The target was the archaeal transcription factor Pcc1.

Target sequence: MAQVTISIEFSTEPDKASSLLNSLKPETDSIKSKRSKASIEKRGGEVSVKLEADDITAARAAANTVIRLLNVSMATMEVLENV

Starting binder: EEEIEKLGNKLAKVLKEEFKKIIEDDEEEEDEKEKIKELIRLVRVAKRMVDQMLDLALKNGNDKKEVLEFRQGFRKNSGAAEFIEYLMKLLANL

Backbone model:
Amino acid sequence: MAQVTISIEFSTEPDKASSLLNSLKPETDSIKSKRSKASIEKRGGEVSVKLEADDITAARAAANTVIRLLNVSMATMEVLENV
Amino acid sequence: EEEIEKLGNKLAKVLKEEFKKIIEDDEEEEDEKEKIKELIRLVRVAKRMVDQMLDLALKNGNDKKEVLEFRQGFRKNSGAAEFIEYLMKLLANL
């Protein structure tokens, strides 16, 4: 039974949201563990990452992983926007 | 051509900065295997994002030749390739 839920939601251009989803979904799907799981979805340009964890310690670990993945993907996107 | 190398170096710098954060993060007391798994995830995401952005550029761009040259140059001169080699060495030592 999940005791902690964290949602990360943001908006961007639909094509960029698709790129983020395609880059991140295999990794968020792989976060599944005994104590936590994660999923990513988009609707147009709205991106949503949902984390569920058994306790706050597991939630913090999963959130740190997701935030690092988001940071890398967004920084990579920013580098390539001028292409 | 030199622009392609500049973009690859910027991407490598982004990855190195995120790696530094993971390596220096002692708050969870994760073992080295878990840190290396996180580093590999970062590389996979970055590589997928490069492919996604190149596909998007081909879809929107008028200069398909430039995009294809960037993809080819990225594969040959990318800091990401060097980064993957570094990770494989770390895993082999664990």

All structures and binding effects described here were predicted by computation, and none was measured.

Step 1 introduced I22V, M49T, Q52I and M53E into the binder, and predicted binding was stronger. Met49, on helix 2, had spread across a partly polar target patch; the smaller Thr49 hydrogen-bonded to Ser23 and Ser73 there. Glu53 kept the old methionine's contacts with target Met77 and Leu80 and added a hydrogen bond to Ser19. Ile52 gave up a hydrogen bond to target Asn22, while Val22 stayed against Arg68. Pairing the target's serines with polar side chains may have helped, though no mutation was tested alone. This design became the template.

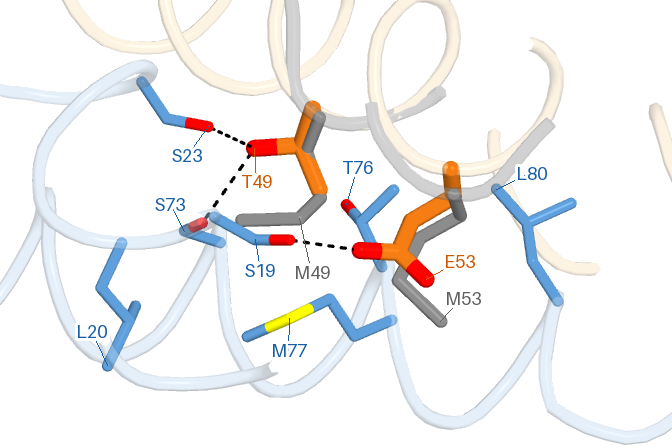
M49T and M53E near target Ser19, Ser23, Ser73 and Met77, with old side chains gray, new ones orange and target residues blue. Throughout, dashed lines are the polar contacts of just the one model drawn; only those that persist from model to model count as bonds in the text.

Step 2, with R41M, L56K and F74M, ranked higher than the template. Arg41 had only grazed the target, whereas Met41 settled against its Glu27, Ile31, Thr65 and Leu69, a partly greasy patch suited to a flexible, uncharged chain. Leu56 had made little contact, but Lys56 formed a salt bridge with target Asp15 and hydrogen bonds to that residue's backbone and to Ser19. Position 74 stayed off the interface. Either new anchor could have contributed, and all three mutations were carried forward.

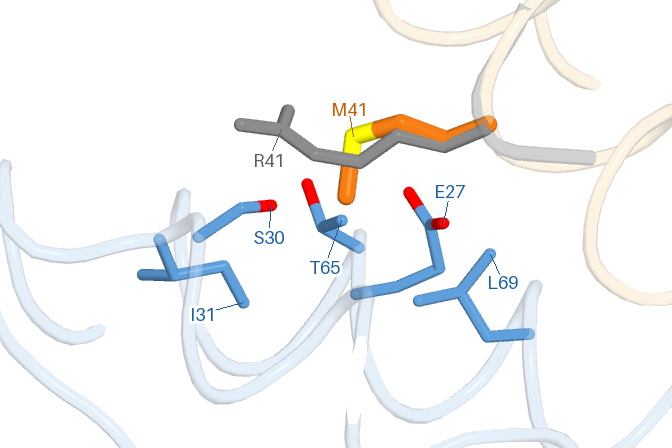
R41M beside target Glu27, Ser30, Ile31, Thr65 and Leu69.

In step 3, L11Y and D25N gave a far poorer predicted binder. Leu11, on helix 1, had touched target Thr76 and Val79, but tyrosine kept only Thr76. In the following binder loop, neutral Asn25 lost the salt bridge that Asp25 had made with target Arg68. Both a poorly fitting ring and the missing charge were plausible causes. The template was unchanged.

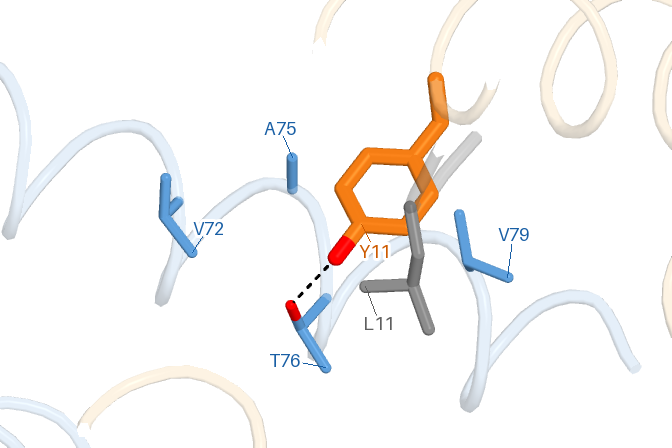
L11Y with target Val72, Ala75, Thr76 and Val79, the old binder laid onto the new pose.

Step 4 combined L11F, M41F and L54F, and it ranked far lower. Phe11, like tyrosine, lost target Val79. Phe41 touched target Ser30 and Thr65 but gave up Glu27, Ile31 and Leu69, suggesting that a rigid ring could not follow the surface as methionine had. Phe54 lost the leucine's faint contacts with target Leu80 and Val83. None of these mutations was kept.

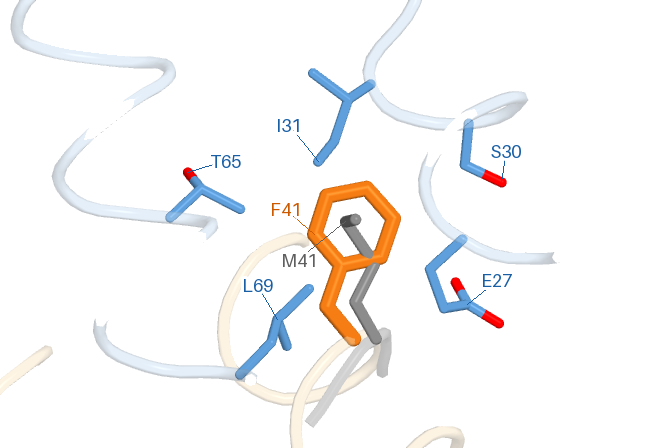
M41F among target Glu27, Ser30, Ile31, Thr65 and Leu69.

With L42I, A80K and E85L in step 5, predicted binding was weaker. Leu42 had rested against target Arg68, Leu69 and Val72; isoleucine, which branches closer to the backbone, no longer reached Leu69. Binder positions 80 and 85 lay on helix 4, with no lasting contact with the target. The shape at 42 was the most visible explanation, although effects on the binder's fold remained possible. The template stood.

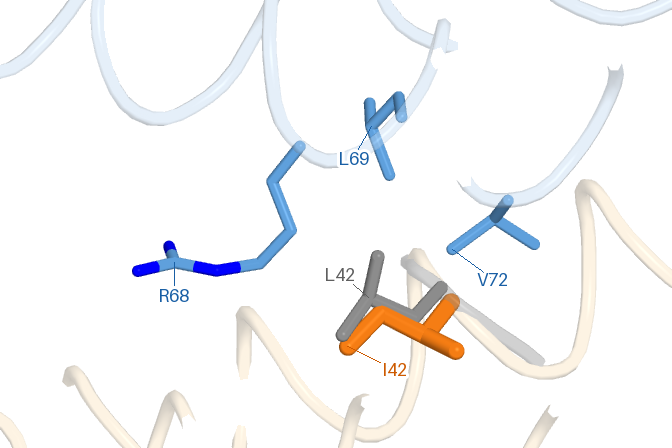
L42I against target Arg68, Leu69 and Val72.

Step 6 made V14M, L15Y, V22E and E38S, and the variant ranked far lower. Met14 and Tyr15 both gained contact with target Thr76, the tyrosine through a hydrogen bond, and Glu22 formed a salt bridge with target Arg68. Ser38, however, lost the bridge that Glu38 had made to the same arginine. That loss, or crowding from the larger helix 1 residues, may have outweighed the new contacts. The variant was dropped.

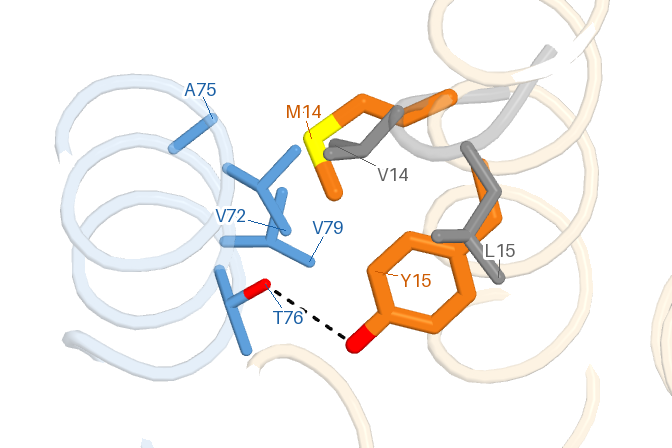
V14M and L15Y near target Val72, Ala75, Thr76 and Val79.

L11F, E18D and A57L, in step 7, made predicted binding much weaker. Phe11 again touched target Thr76 without Val79. Asp18 preserved the contact with target Val72, while Leu57 lost the one that the small Ala57 had made with Val83. Extra bulk at 11 and 57 apparently fitted less well, and the template was retained.

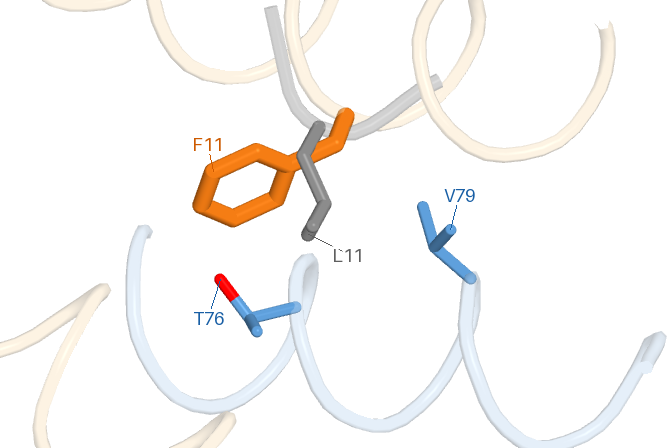
L11F beside target Thr76 and Val79.

Step 8 changed the binder's first loop with D25S and E27Q, and it ranked lower. Binder Asp25 and Glu27 had formed salt bridges with target Arg68 and Arg60, respectively. Ser25 only brushed Arg68, and Gln27 made no lasting contact. Since no other contacts changed, the loop's negative charge seemed useful opposite these arginines, although the two mutations could not be separated. Both acids stayed in the template.

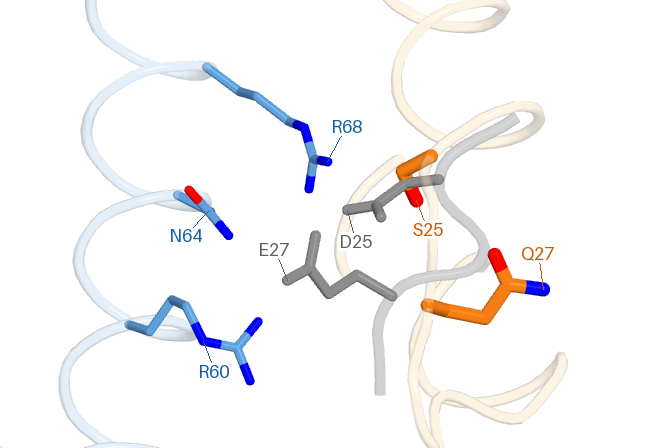
D25S and E27Q with target Arg60, Asn64 and Arg68.

Step 9 brought E18V, L42Y and T49S, yielding a much poorer predicted binder. Val18 still touched target Val72, but Tyr42 did not, and binder Val45 lost it too. Ser49 kept the hydrogen bonds to target Ser23 and Ser73 yet, lacking threonine's methyl group, lost contact with Met77. Looser packing along helix 2 was a likely cause, and the mutations were discarded.

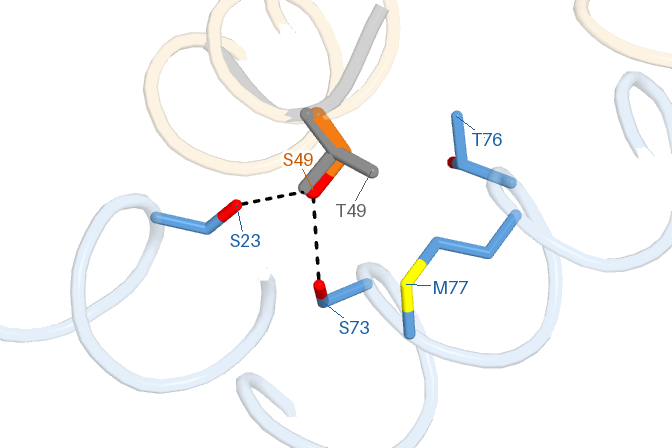
T49S among target Ser23, Ser73, Thr76 and Met77.

In step 10, K21E, L42Y and A46S ranked far below the template. The variant could not be placed reliably on the target, so its contacts were unknown. Lys21 and Ala46 had made only glancing contacts, whereas Leu42 had sat against target Arg68, Leu69 and Val72. Tyrosine at 42, shared with step 9, was therefore a reasonable suspect. Nothing was carried forward.

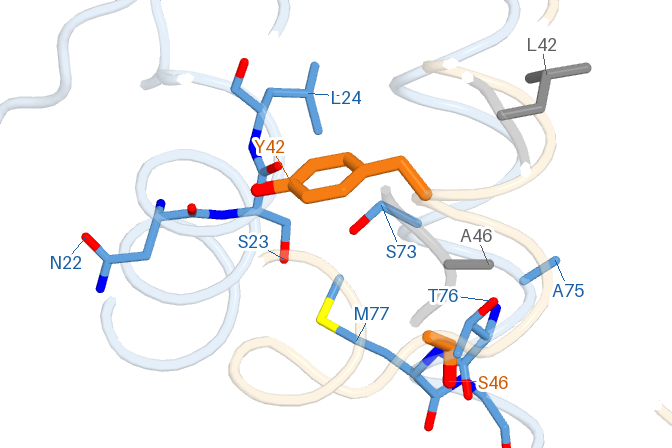
L42Y and A46S, with the variant laid onto the earlier design's pose and target Ser23, Leu24, Ser73 and Thr76 among the residues drawn.

Step 11 tried L7Y, K10W, V14N and V45F, and predicted binding was far weaker. Again no dependable complex emerged. In the template, Leu7, Lys10 and Val14 had lined up against target Val83, Val79 and Ala75, and Val45 had nestled among target Glu27, Leu69, Val72 and Ser73. Three new rings and a polar replacement for valine may have spoiled this close fit. The template remained as it was.

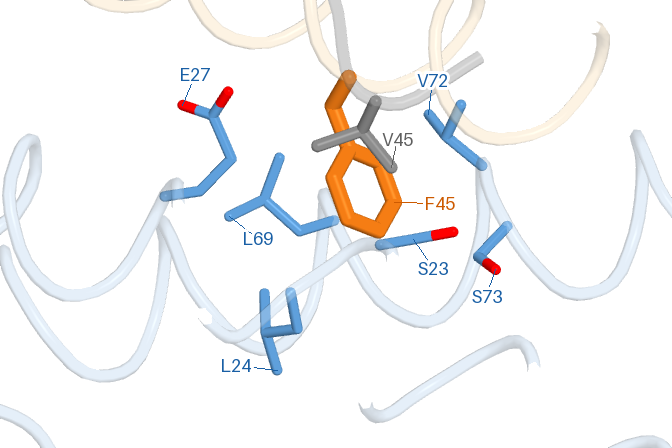
V45F with target Glu27, Leu69, Val72 and Ser73.

G8A and E28D, in step 12, produced a better predicted binder. Neither new residue held a contact with the target. Glu28 had only skimmed target Arg60, and elsewhere binder Leu11 lost Thr76, so the contacts did not explain the gain. Alanine favors a helix more than glycine does and might have steadied helix 1, but it was not tested separately. This design became the template.

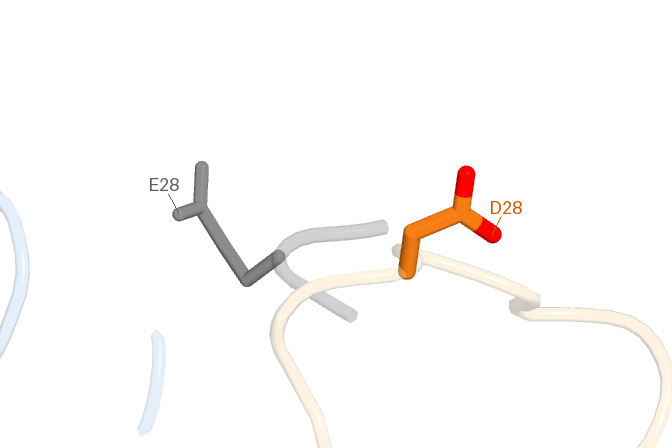
E28D, with the old binder laid onto the new pose and no target residue near enough to draw.

Step 13 introduced V14F, R44H and V67M, and it ranked much lower. Phe14 reached target Val72 as well as Ala75, but binder Leu42 and Val45 both lost Val72, as though the ring had displaced them. His44 lacked the salt bridge from Arg44 to target Glu27, and Met67, on helix 3, lost target Val83. The mutations were not adopted.

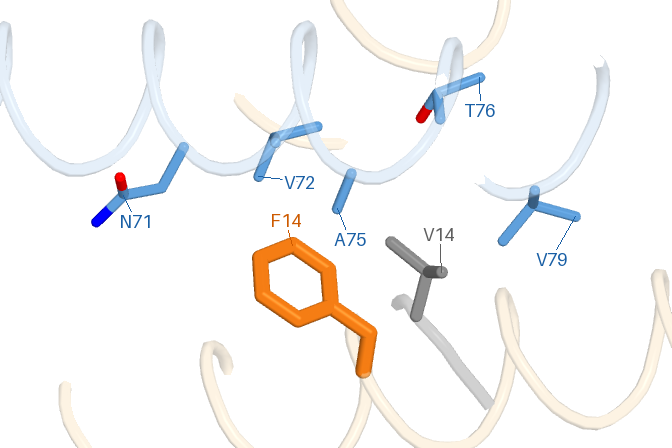
V14F near target Asn71, Val72, Ala75, Thr76 and Val79.

After L7F and L11F in step 14, predicted binding was much weaker. Phe7 added target Leu80 to the existing Val83 contact, while Phe11 traded Val79 for Thr76. On helix 2, Thr49 lost target Met77 and Ala57 lost Val83, hinting that the rings had shifted the fit beyond their own sites. Every variant with an aromatic at 11 had ranked far lower, though always alongside other mutations. Both leucines were retained.

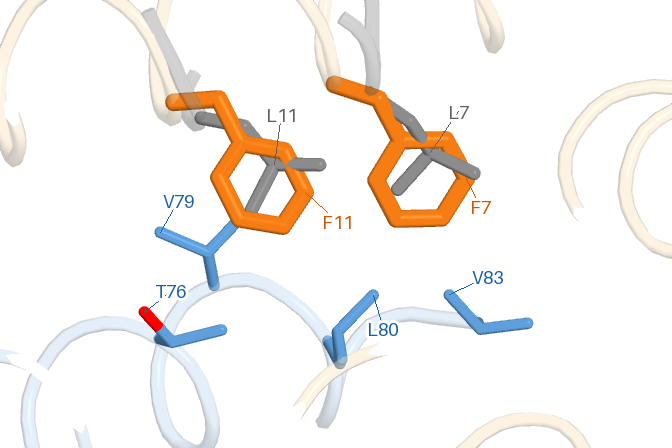
L7F and L11F against target Thr76, Val79, Leu80 and Val83.

Step 15, carrying K10T, E18I, K56E and N62G, gave a far poorer predicted binder. Glu56 lost all of the lysine's bonds to target Asp15 and Ser19, and its reversed charge probably repelled the aspartate. Ile18 stayed against target Val72 but could not reproduce the hydrogen bond from Glu18 to Asn71. Thr10 kept target Val79, and Gly62 lost only a marginal contact. The template was kept.

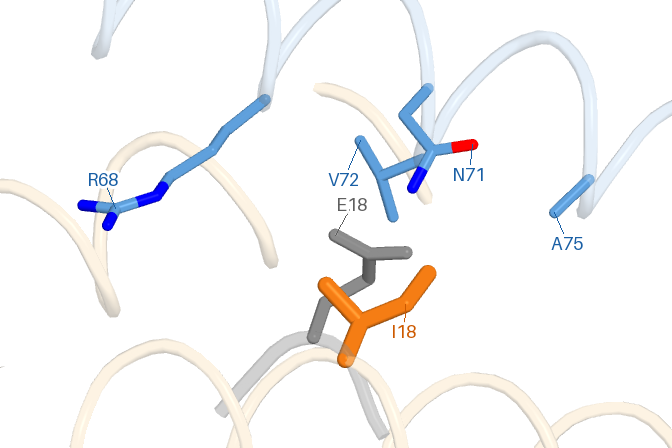
E18I beside target Arg68, Asn71, Val72 and Ala75.

In step 16, L54T, N60R and N62K left predicted binding about the same. Thr54, like leucine, only grazed target Val83. Arg60 gained a hydrogen bond to that residue's backbone, and Lys62 lost a faint contact with it. Gains and losses elsewhere appeared to balance, suggesting that this edge of the interface tolerated change. The template was not replaced.

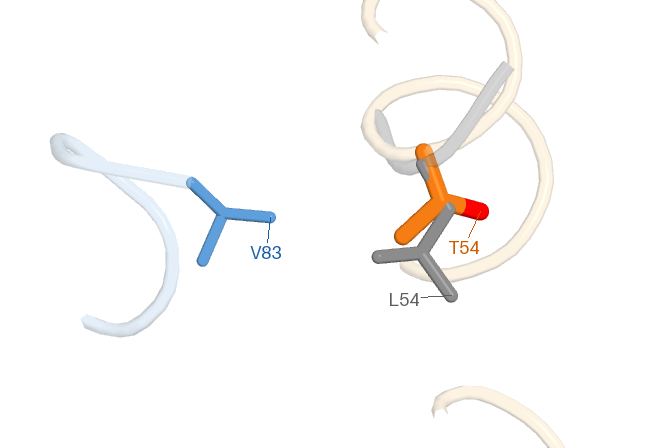
L54T next to target Val83.

Step 17 combined E18D, E38D and L42Y, and the design ranked far lower. Its placement on the target was too uncertain for contacts to be read. The shorter acids might have fallen short of target Asn71 and Arg68, the partners of Glu18 and Glu38. Tyr42 had also featured in steps 9 and 10, consistent with a site too tight for its ring. The variant was set aside.

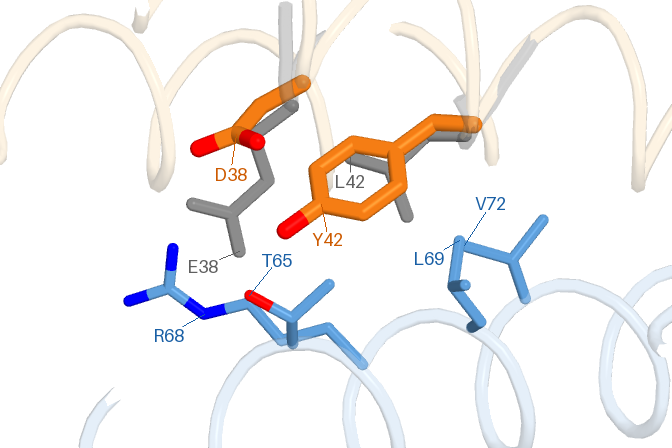
L42Y and E38D with target Thr65, Arg68, Leu69 and Val72.

The best design overall was the template from step 12, carrying G8A, I22V, E28D, R41M, M49T, Q52I, M53E, L56K and F74M. It ranked far higher than the starting binder, and its interface was predicted with confidence.

Final binder: EEEIEKLANKLAKVLKEEFKKVIEDDEDEEDEKEKIKELIMLVRVAKRTVDIELDKALKNGNDKKEVLEFRQGMRKNSGAAEFIEYLMKLLANL

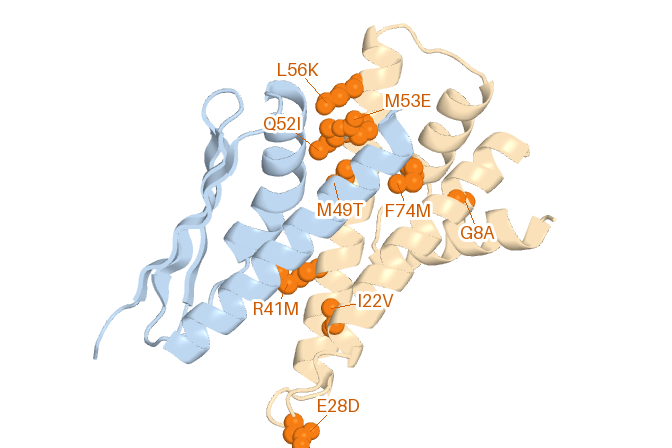
The final complex, with the target pale blue, the binder pale orange and side chains that differ from the start as orange spheres.

Against Pcc1, the predictions favored a core of aliphatic side chains on two binder helices. On helix 1, Leu7, Leu11 and Val14 followed target Val83, Val79 and Ala75. On helix 2, flexible Met41, Leu42 and compact Val45 covered the area around target Leu69 and Val72. Where the target offered serines, the favored residues could both pack and hydrogen-bond: Thr49 for Ser23 and Ser73, and Glu53 for Ser19.

Around that core, the predictions favored complementary charges. Binder Asp25 and Glu38 paired with target Arg68, binder Arg44 and Arg48 with target Glu27, and binder Lys56 with target Asp15, while the long Glu18 reached target Asn71.

Lower-ranking designs suggested what to avoid: aromatic rings at binder positions 11 and 42 above all, and probably at 14, 41 and 45, along with neutralizing or reversing the paired charges. Because mutations always came in groups, each of these preferences remained an inference. Taken together, they favored a snug fit and matched polar partners over added bulk.